# Mutations in a minibinder against prephenate dehydratase

The target was prephenate dehydratase from Gammaproteobacteria.

Target sequence: MLHESNGRGGGVYSRRFPRSAIRVSIAYQGIAGAWSHLACSAVHPQREAIPCATFEDVFEIVEAGQADLAMIPIENNLGGRVADIHQLLPHQALHIVAEYFQPIRHDLLAVPGATFGGLKAVYSHPQALAQCRRYLRERGLEPRAASDTAAAAERVAQRGDPSIGAIASALAGELYQLNSLGRDIQDAQHNTTRFIVLAREKNTGPADPDTGYITSLWFQLRSVPAALYKALGAFATNNVNLTKLESYIGTENFDRARFYVEVEGHESDSPVLSALEEIEYYTDIVRVLGSFPQHEFRRQRNKP

Starting binder sequence: NISFVVQDIVNRVFERGEDSIDAAQIEREYPSIRVERLTEEGNEVEVVGRDTETGERFTYVYNRRYRR

Here is the predicted structure of the unmutated complex.
């Protein structure tokens, strides 16, 4: 086995870049103007956001050092679970180092010169169309579904047809040089997509006692029915609050159940450590993905 | 409503590795759907049709460049 030189090609992904250059990157799945892209800009406005075709590609380029971070959507408070991200987490070596809550605010976008009077149809993801249903109906606009909001905006820009619009982010409007004919057109307020941020390394250093944390982990149960009850009981016995529980079946051994879990607390906290020790009796594998600060969104209980 | 059904069908076909999709695949999965037009241009697949039970018409555009 030959070791490659770490001086490869000017050290693009083998070392930390100089701070005087734009040292970036956050990879996301989607095209420019996607909500994941907006999330990248909000978290690290001075860093390059790298679009990827698939979530597997996102993980791969971060693992390879071609990007520093991954921005991954995991849930939406109105639409629920986002894709099958949980099935991908066990197959990668990355760690969760942060979370981010992206407000979803829909703009009605059209080519320059378009007017409401000339607009006939609007493209967007079915969920975005559903979230703007009253707005569209009241204005006689025909909803047309698309697989992605940013792709819908790109299509409108490429077609140059003033009779069609797109529902997408304000960022997509800026990037594709579209005009906003309406801002914040969603029927209901408080639409938020939660993202996790992944890196090659866990957060370092001791837990800050003044900070609330989330710890993410996955585990594989022994193949017995009571195992789930007993495994979750370890958290209850130690007074560790679960904030997320997702079940799935591992592809390698389809008779073994796997779970993605998030708990309040840091992985070094005594209650969490005790719970993790207890869960070992009922699991084949336990992998702690990381501990990260709770985002301020969680403290805004009057703004659901 | 019908857009979520069509999205689910189209996405599953391409996510399992199919190179293309035709009207028969969609209509077989959800028999009340009648596909009136299906076109492929570059990375875009456009499906236009209606639900014969409700009369609801739909358009769905899938972009293969960014499949999940």
């Amino acid at each position: 086995m030959l070791h490659e030189s770490n001086g490869r090609g000017g050290g693009v992904y083998s070392r930390r870049f100089p701070r005087s250059a734009i040292r970036v990157s956050i990879a996301y799945q989607g095209i420019a103007g996607a909500w994941s892209h907006l999330a990248c800009s909000a978290v690290h406005p001075q860093r390059e956001a790298i679009p990827c075709a698939t979530f597997e590609d996102v993980f791969e380029i971060v693992e390879a050092g071609q990007a520093d971070l991954a921005m991954i959507p995991i849930e939406n408070n109105l639409g629920g679970r986002v894709a099958d991200i949980h099935q991908l987490l066990p197959h990668q070596a990355l760690h969760i180092v942060a979370e981010y809550f992206q407000p979803i605010r829909h703009d009605l976008l059209a080519v320059p010169g378009a007017t409401f009077g000339g607009l006939k149809a609007v493209y967007s993801h079915p969920q975005a169309l559903a979230q703007c249903r009253r707005y569209l109906r009241e204005r006689g606009l025909e909803p047309r579904a698309a697989s992605d909001t940013a792709a819908a905006a790109e299509r409108v820009a490429q077609r140059g047809d003033p009779s069609i619009g797109a529902i997408a982010s304000a960022l997509a409007g800026e990037l594709y040089q579209l005009n906003s004919l309406g801002r914040d057109i969603q029927d209901a307020q408080h639409n938020t997509t939660r993202f996790i941020v992944l890196a090659r390394e866990k957060n370092t250093g001791p837990a800050d006692p003044d900070t609330g944390y989330i710890t993410s982990l996955w585990f594989q149960l022994r193949s017995v029915p009571a195992a789930l009850y007993k495994a979750l009981g370890a958290f209850a016995t130690n007074n560790v609050n679960l904030t997320k529980l997702e079940s799935y079946i591992g592809t390698e051994n389809f008779d073994r159940a796997r779970f993605y879990v998030e708990v309040e607390g840091h992985e070094s906290d005594s209650p969490v450590l005790s719970a993790l020790e207890e869960i070992e009796y009922y699991t084949d594998i336990v992998r702690v993905l990381g501990s990260f600060p709770q985002h301020e969104f969680r403290r805004q209980r009057n703004k659901p | 409503n019908i857009s979520f059904v069509v999205q689910d069908i189209v996405n599953r076909v391409f996510e399992r590795g199919e190179d293309s999709i035709d009207a028969a695949q969609i209509e077989r999965e959800y028999p009340s759907i009648r596909v009136e037009r299906l076109t492929e241009e570059g990375n875009e697949v456009e499906v236009v049709g209606r639900d014969t039970e409700t009369g609801e018409r739909f358009t769905y555009v899938y972009n293969r460049r960014y499949r999940r």

All structures and outcomes described here were computed, and no affinity was measured.

## Phe4Glu/Arg68Asn

Phe4, in the binder's first helix, packed on target Pro126 and Gln127, while the terminal Arg68 grazed target Thr54. Predicted affinity decreased. Both new residues made only glancing contacts. Replacing a ring with a carboxylate probably cost nonpolar packing, although neither mutation was tested alone.

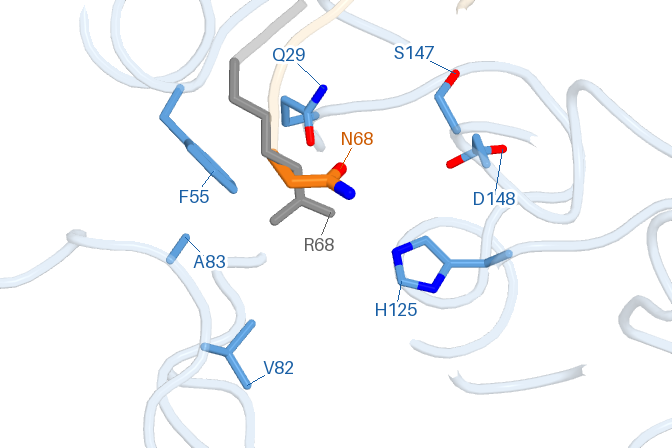
Arg68Asn near target Gln29, Phe55, His125, Ser147 and Asp148, with the old side chain gray, the new one orange and target residues blue. Dashes in these pictures mark polar contacts in a single prediction; a bond that most other predictions lack is treated as absent in the text.

## Glu46Gly/Thr59Gln

Glu46, in the binder's second strand, formed a salt bridge with target Arg155. Thr59, in the third strand, packed on target Arg144 and hydrogen-bonded to Ala145 backbone to backbone. The predicted effect was strongly negative, and the variant could not be placed reliably on the target. Besides removing a charge pair, the mutations may have weakened the sheet, since glycine is flexible and glutamine lacks threonine's strand-favoring branch.

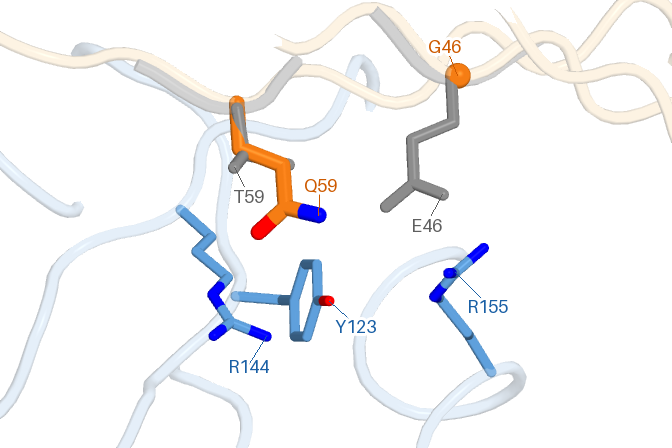
Thr59Gln and Glu46Gly overlaid on the baseline complex, beside target Tyr123, Arg144 and Arg155.

## Ser3Leu/Thr52Ala

Binder Ser3, in the first helix, lay against target Pro126; loop residue Thr52 had no persistent target contact. Predicted affinity increased, and the variant became the baseline. Leu3 reached both Pro126 and Ala145 of the target, whereas Ala52 stayed clear. The added nonpolar packing was the likely benefit, even though binder Tyr60, Tyr62 and Asn63 lost contacts with target Ser147.

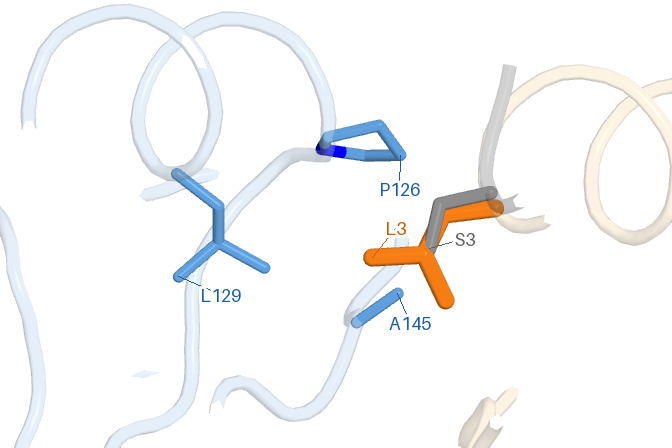
Ser3Leu with target Pro126, Leu129 and Ala145.

## Gln7His/Arg12Lys

In the baseline's first helix, Gln7 rested on target Pro126 and Arg12 made no stable target contact. The pair was computed to be favorable and was carried forward. His7 hydrogen-bonded to target His125 and packed on His125, Pro126 and Ser147, while binder Tyr60 and Tyr62 regained their Ser147 contacts. Lys12 remained outside the interface, so the gain plausibly came from imidazole's combination of a flat surface and hydrogen-bonding nitrogens.

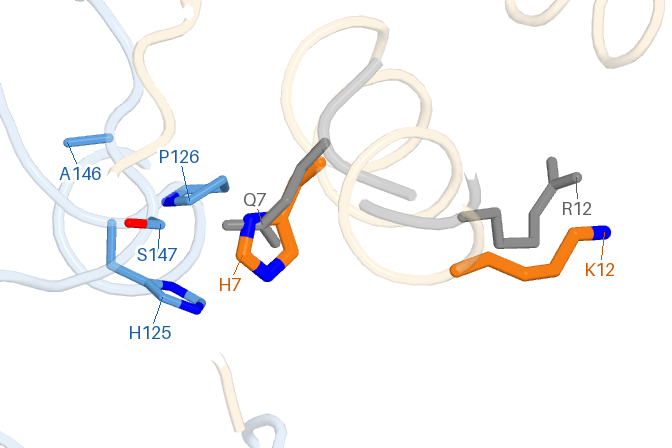
Gln7His and Arg12Lys, shown with target His125, Pro126, Ala146 and Ser147.

## Leu3Ala/Asp8Lys

Binder Leu3 spanned target Pro126 and Ala145, and Asp8, in the same helix, had no lasting target contact. Predicted affinity decreased. Ala3 kept Pro126 but no longer reached Ala145, and Lys8 found no partner. This again suggested that a larger nonpolar side chain suited position 3, although the charge reversal could also have contributed.

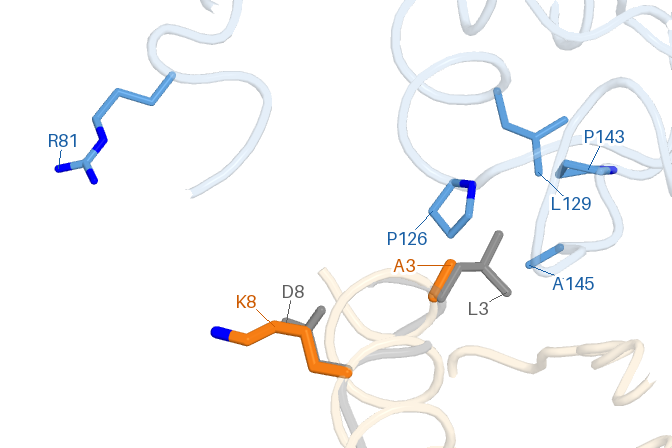
Leu3Ala and Asp8Lys, shown with target Arg81, Pro126, Leu129 and Ala145.

## Phe4Tyr/His7Thr

Binder Phe4 covered target Pro126, Gln127 and Ala130, while His7 engaged His125, Pro126 and Ser147. Predicted affinity was essentially unchanged, and the baseline stood. Tyr4 lost Ala130, Thr7 kept only Pro126, and binder Val61 and Tyr62 each lost an interaction with target Ser147. The contacts did not explain this tolerance, but the His7 hydrogen bond appeared dispensable here.

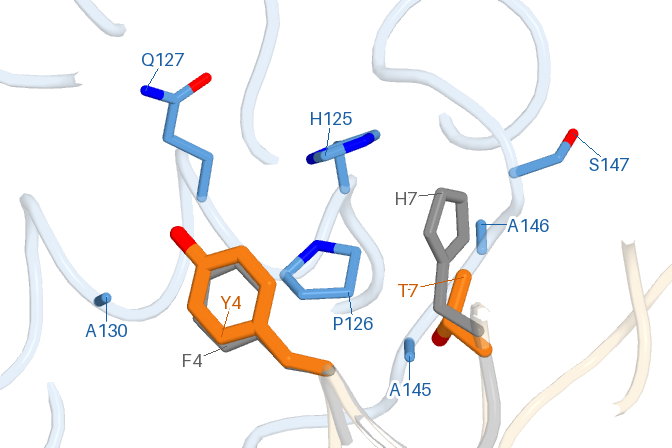
Phe4Tyr and His7Thr beside target His125, Pro126, Gln127, Ala130 and Ser147.

## Glu15Asn/Tyr66Phe

Binder Glu15, in the first helix, had no consistent target contact. Tyr66, in the C-terminal loop, packed on target Ile31 and Ala151 and hydrogen-bonded to Glu154. The predicted effect was positive, making this variant the baseline.

Asn15 stayed off the interface, while Phe66 settled against target Ile31, Ala53 and Asp148. Binder Asn63 gained packing on target Ala151, and the backbone of binder Arg67 formed hydrogen bonds to target Gln29 and Ala53. Removing the hydroxyl may have freed the ring to shift and let the tail lie closer.

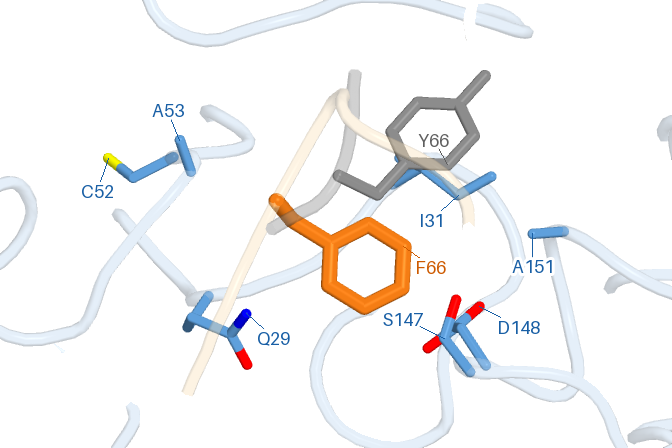
Tyr66Phe among target Gln29, Ile31, Ala53, Asp148 and Ala151.

## Val61Ile/Arg65Ala

Val61, in the binder's third strand, packed on target Tyr123 and Arg155 and paired with the backbone of Ala145 and Ser147. Binder loop residue Arg65 lay on target Ile31 and formed a salt bridge with Glu154. The mutations were computed to be unfavorable. Ile61 preserved valine's contacts, but Ala65 merely brushed target Ala53, pointing to the loss of arginine's charge and reach as the likelier cause.

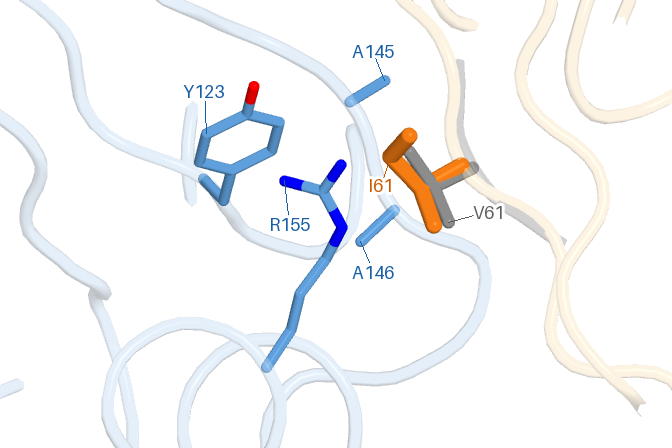
Val61Ile with target Tyr123, Ala145, Ala146 and Arg155.

## His7Asn/Arg65Asn

Binder His7 contacted target His125, Pro126 and Ser147, and Arg65 engaged Ile31 and Glu154. Predicted affinity decreased. Asn7 retained only Pro126, and Asn65 lost the salt bridge. In the tail, Phe66 lost target Ala53 and Arg67 its bond to target Gln29. Because threonine at position 7 had been tolerated with similarly reduced contacts, position 65 was the more probable source.

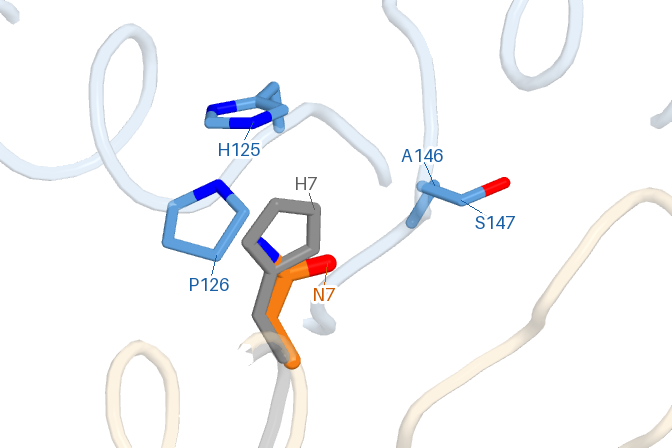
His7Asn near target His125, Pro126, Ala146 and Ser147.

## Glu46Asn/Phe66Met

Binder Glu46 paired with target Arg155, and Phe66 packed on Ile31, Ala53 and Asp148. The predicted effect was neutral, so neither mutation was kept. Asn46 hydrogen-bonded to Arg155, and Met66 lay on target Gly30, Ile31 and Asp148, although binder Arg67 lost its Gln29 bond. A neutral hydrogen-bond acceptor and a flexible nonpolar side chain apparently served as adequate substitutes.

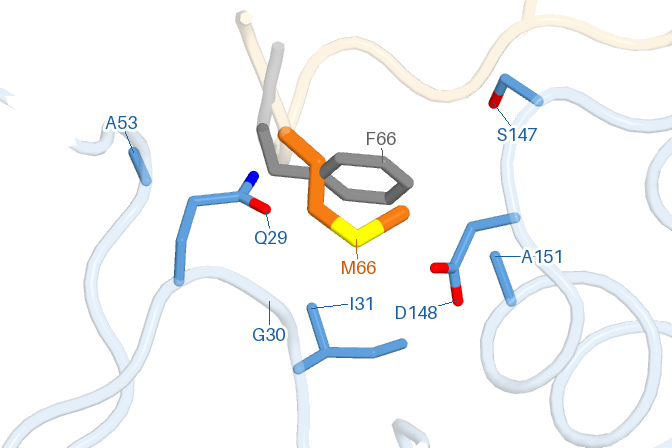
Phe66Met among target Gly30, Ile31, Ala53 and Asp148.

## Glu44Arg/Val61Ala

Glu44, in the binder's second strand, formed salt bridges with target Arg155 and Arg159, while Val61 packed on Tyr123 and Arg155. Predicted affinity decreased sharply, and the binder docked differently. Arg44 paired with target Glu246 but sat near the like-charged Arg81, and Ala61 bonded to the backbone of target Leu245 and Ser247. Charge repulsion and reduced packing probably disfavored the original site.

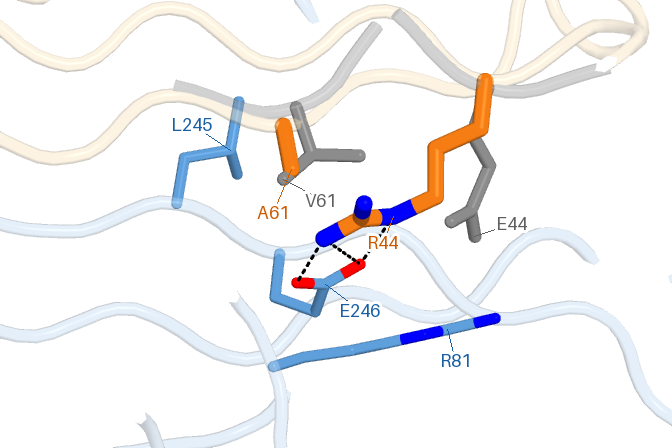
Val61Ala and Glu44Arg with target Arg81, Leu245 and Glu246, the baseline binder overlaid on the variant.

## Phe4Tyr/Val61Gln

Binder Phe4 lay on target Pro126, Gln127 and Ala130, and Val61 on Tyr123 and Arg155. This combination was computed to be highly unfavorable. Tyr4 again lost Ala130. Gln61 kept valine's contacts and added target Ala146, while binder Glu46 gained a hydrogen bond to target Tyr123. Since Tyr4 had been tolerated earlier, Gln61 was the likelier cause. The contacts alone did not explain the drop, but enclosing a polar amide may have been costly.

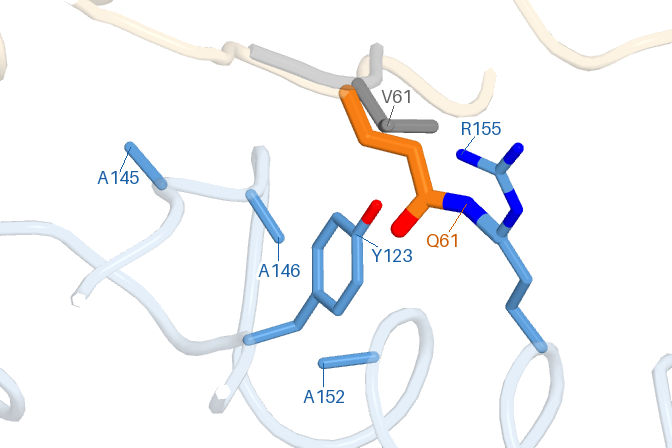
Val61Gln beside target Tyr123, Ala145, Ala146, Ala152 and Arg155.

## Phe4Leu/Phe66Leu

Binder Phe4 touched target Pro126, Gln127 and Ala130, and Phe66 touched Ile31, Ala53 and Asp148. Predicted affinity hardly moved, and the baseline was retained. Leu4 contacted only Pro126, whereas Leu66 kept phenylalanine's partners and added target Gly30. Nonpolar bulk seemed sufficient at both positions, without an aromatic ring.

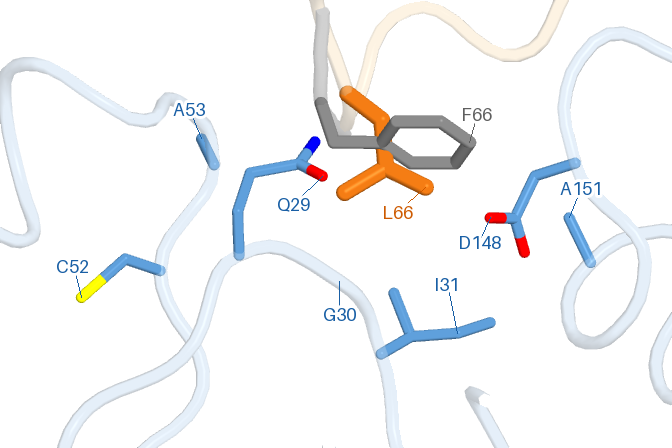
Phe66Leu among target Gly30, Ile31, Ala53 and Asp148.

## Glu44Phe/Glu46Gln

Both binder glutamates formed salt bridges with target Arg155, and Glu44 also paired with Arg159. Predicted affinity decreased steeply, and no dependable binding mode emerged. Neutralizing position 46 had been tolerated with asparagine, so the loss of Glu44, or of both charges together, probably left the target's arginines poorly complemented.

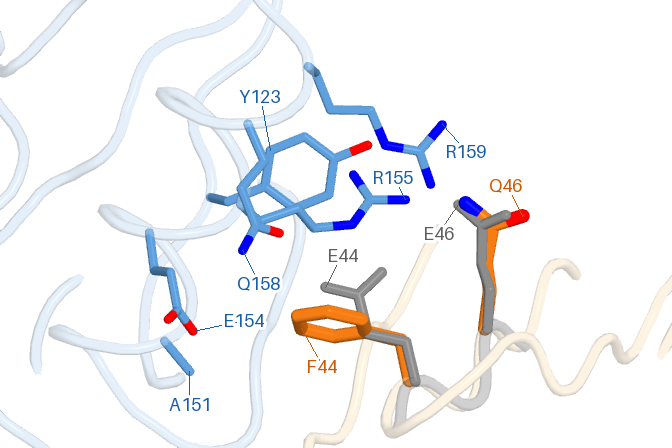
Glu44Phe and Glu46Gln overlaid on the baseline complex, near target Tyr123, Arg155 and Arg159.

## Glu46Trp/Phe66Tyr

Binder Glu46 was paired with target Arg155, and Phe66 sat against Ile31, Ala53 and Asp148. The predicted effect was markedly negative. Trp46 packed on target Tyr123 and Arg155 without a salt bridge, and binder Val61 exchanged its Arg155 contact for Ala146. Tyr66 kept only Ile31, and binder Arg67 lost its bond to target Gln29. The bulky indole may have crowded Val61, while the restored hydroxyl probably undid the tail's closer fit.

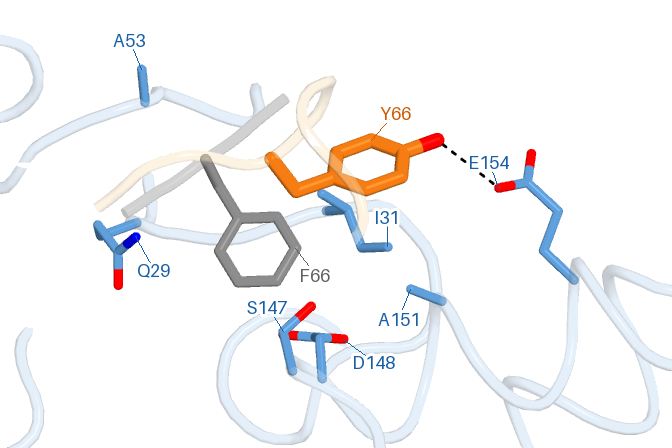
Phe66Tyr near target Gln29, Ile31, Ala53, Asp148 and Glu154.

## The final design

The best design carried Ser3Leu/Gln7His/Arg12Lys/Glu15Asn/Thr52Ala/Tyr66Phe. Its predicted affinity was far higher than that of the starting binder, and its interface was modelled with confidence.

Final binder sequence: NILFVVHDIVNKVFNRGEDSIDAAQIEREYPSIRVERLTEEGNEVEVVGRDAETGERFTYVYNRRFRR

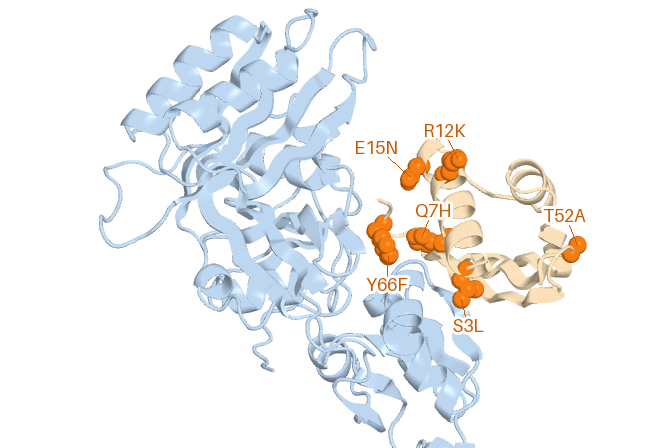
The final complex, with the target pale blue, the binder pale orange and side chains differing from the start as orange spheres.

## What the predictions favored

Because mutations came in pairs, individual preferences remained inferences. The predictions favored a binder strand, residues 59 to 63, paired with the target backbone at Ala145 and Ser147, with valine at 61 against target Tyr123 and Arg155. Beside it, they favored Glu44 facing target Arg155 and Arg159, and glutamate or asparagine at 46.

In the binder's helix, leucine at 3 and a ring or leucine at 4 suited the surface around target Pro126. Histidine at 7 accompanied a predicted gain but was replaceable. In the tail, the predictions favored Arg65 opposite target Glu154, and phenylalanine, leucine or methionine at 66 against target Ile31.

The changes to avoid, by these predictions, were losing the acid at 44, glycine or tryptophan at 46, alanine or glutamine at 61, and shortening Arg65. Alanine at 3, glutamate at 4 and tyrosine at 66 also appeared less suitable.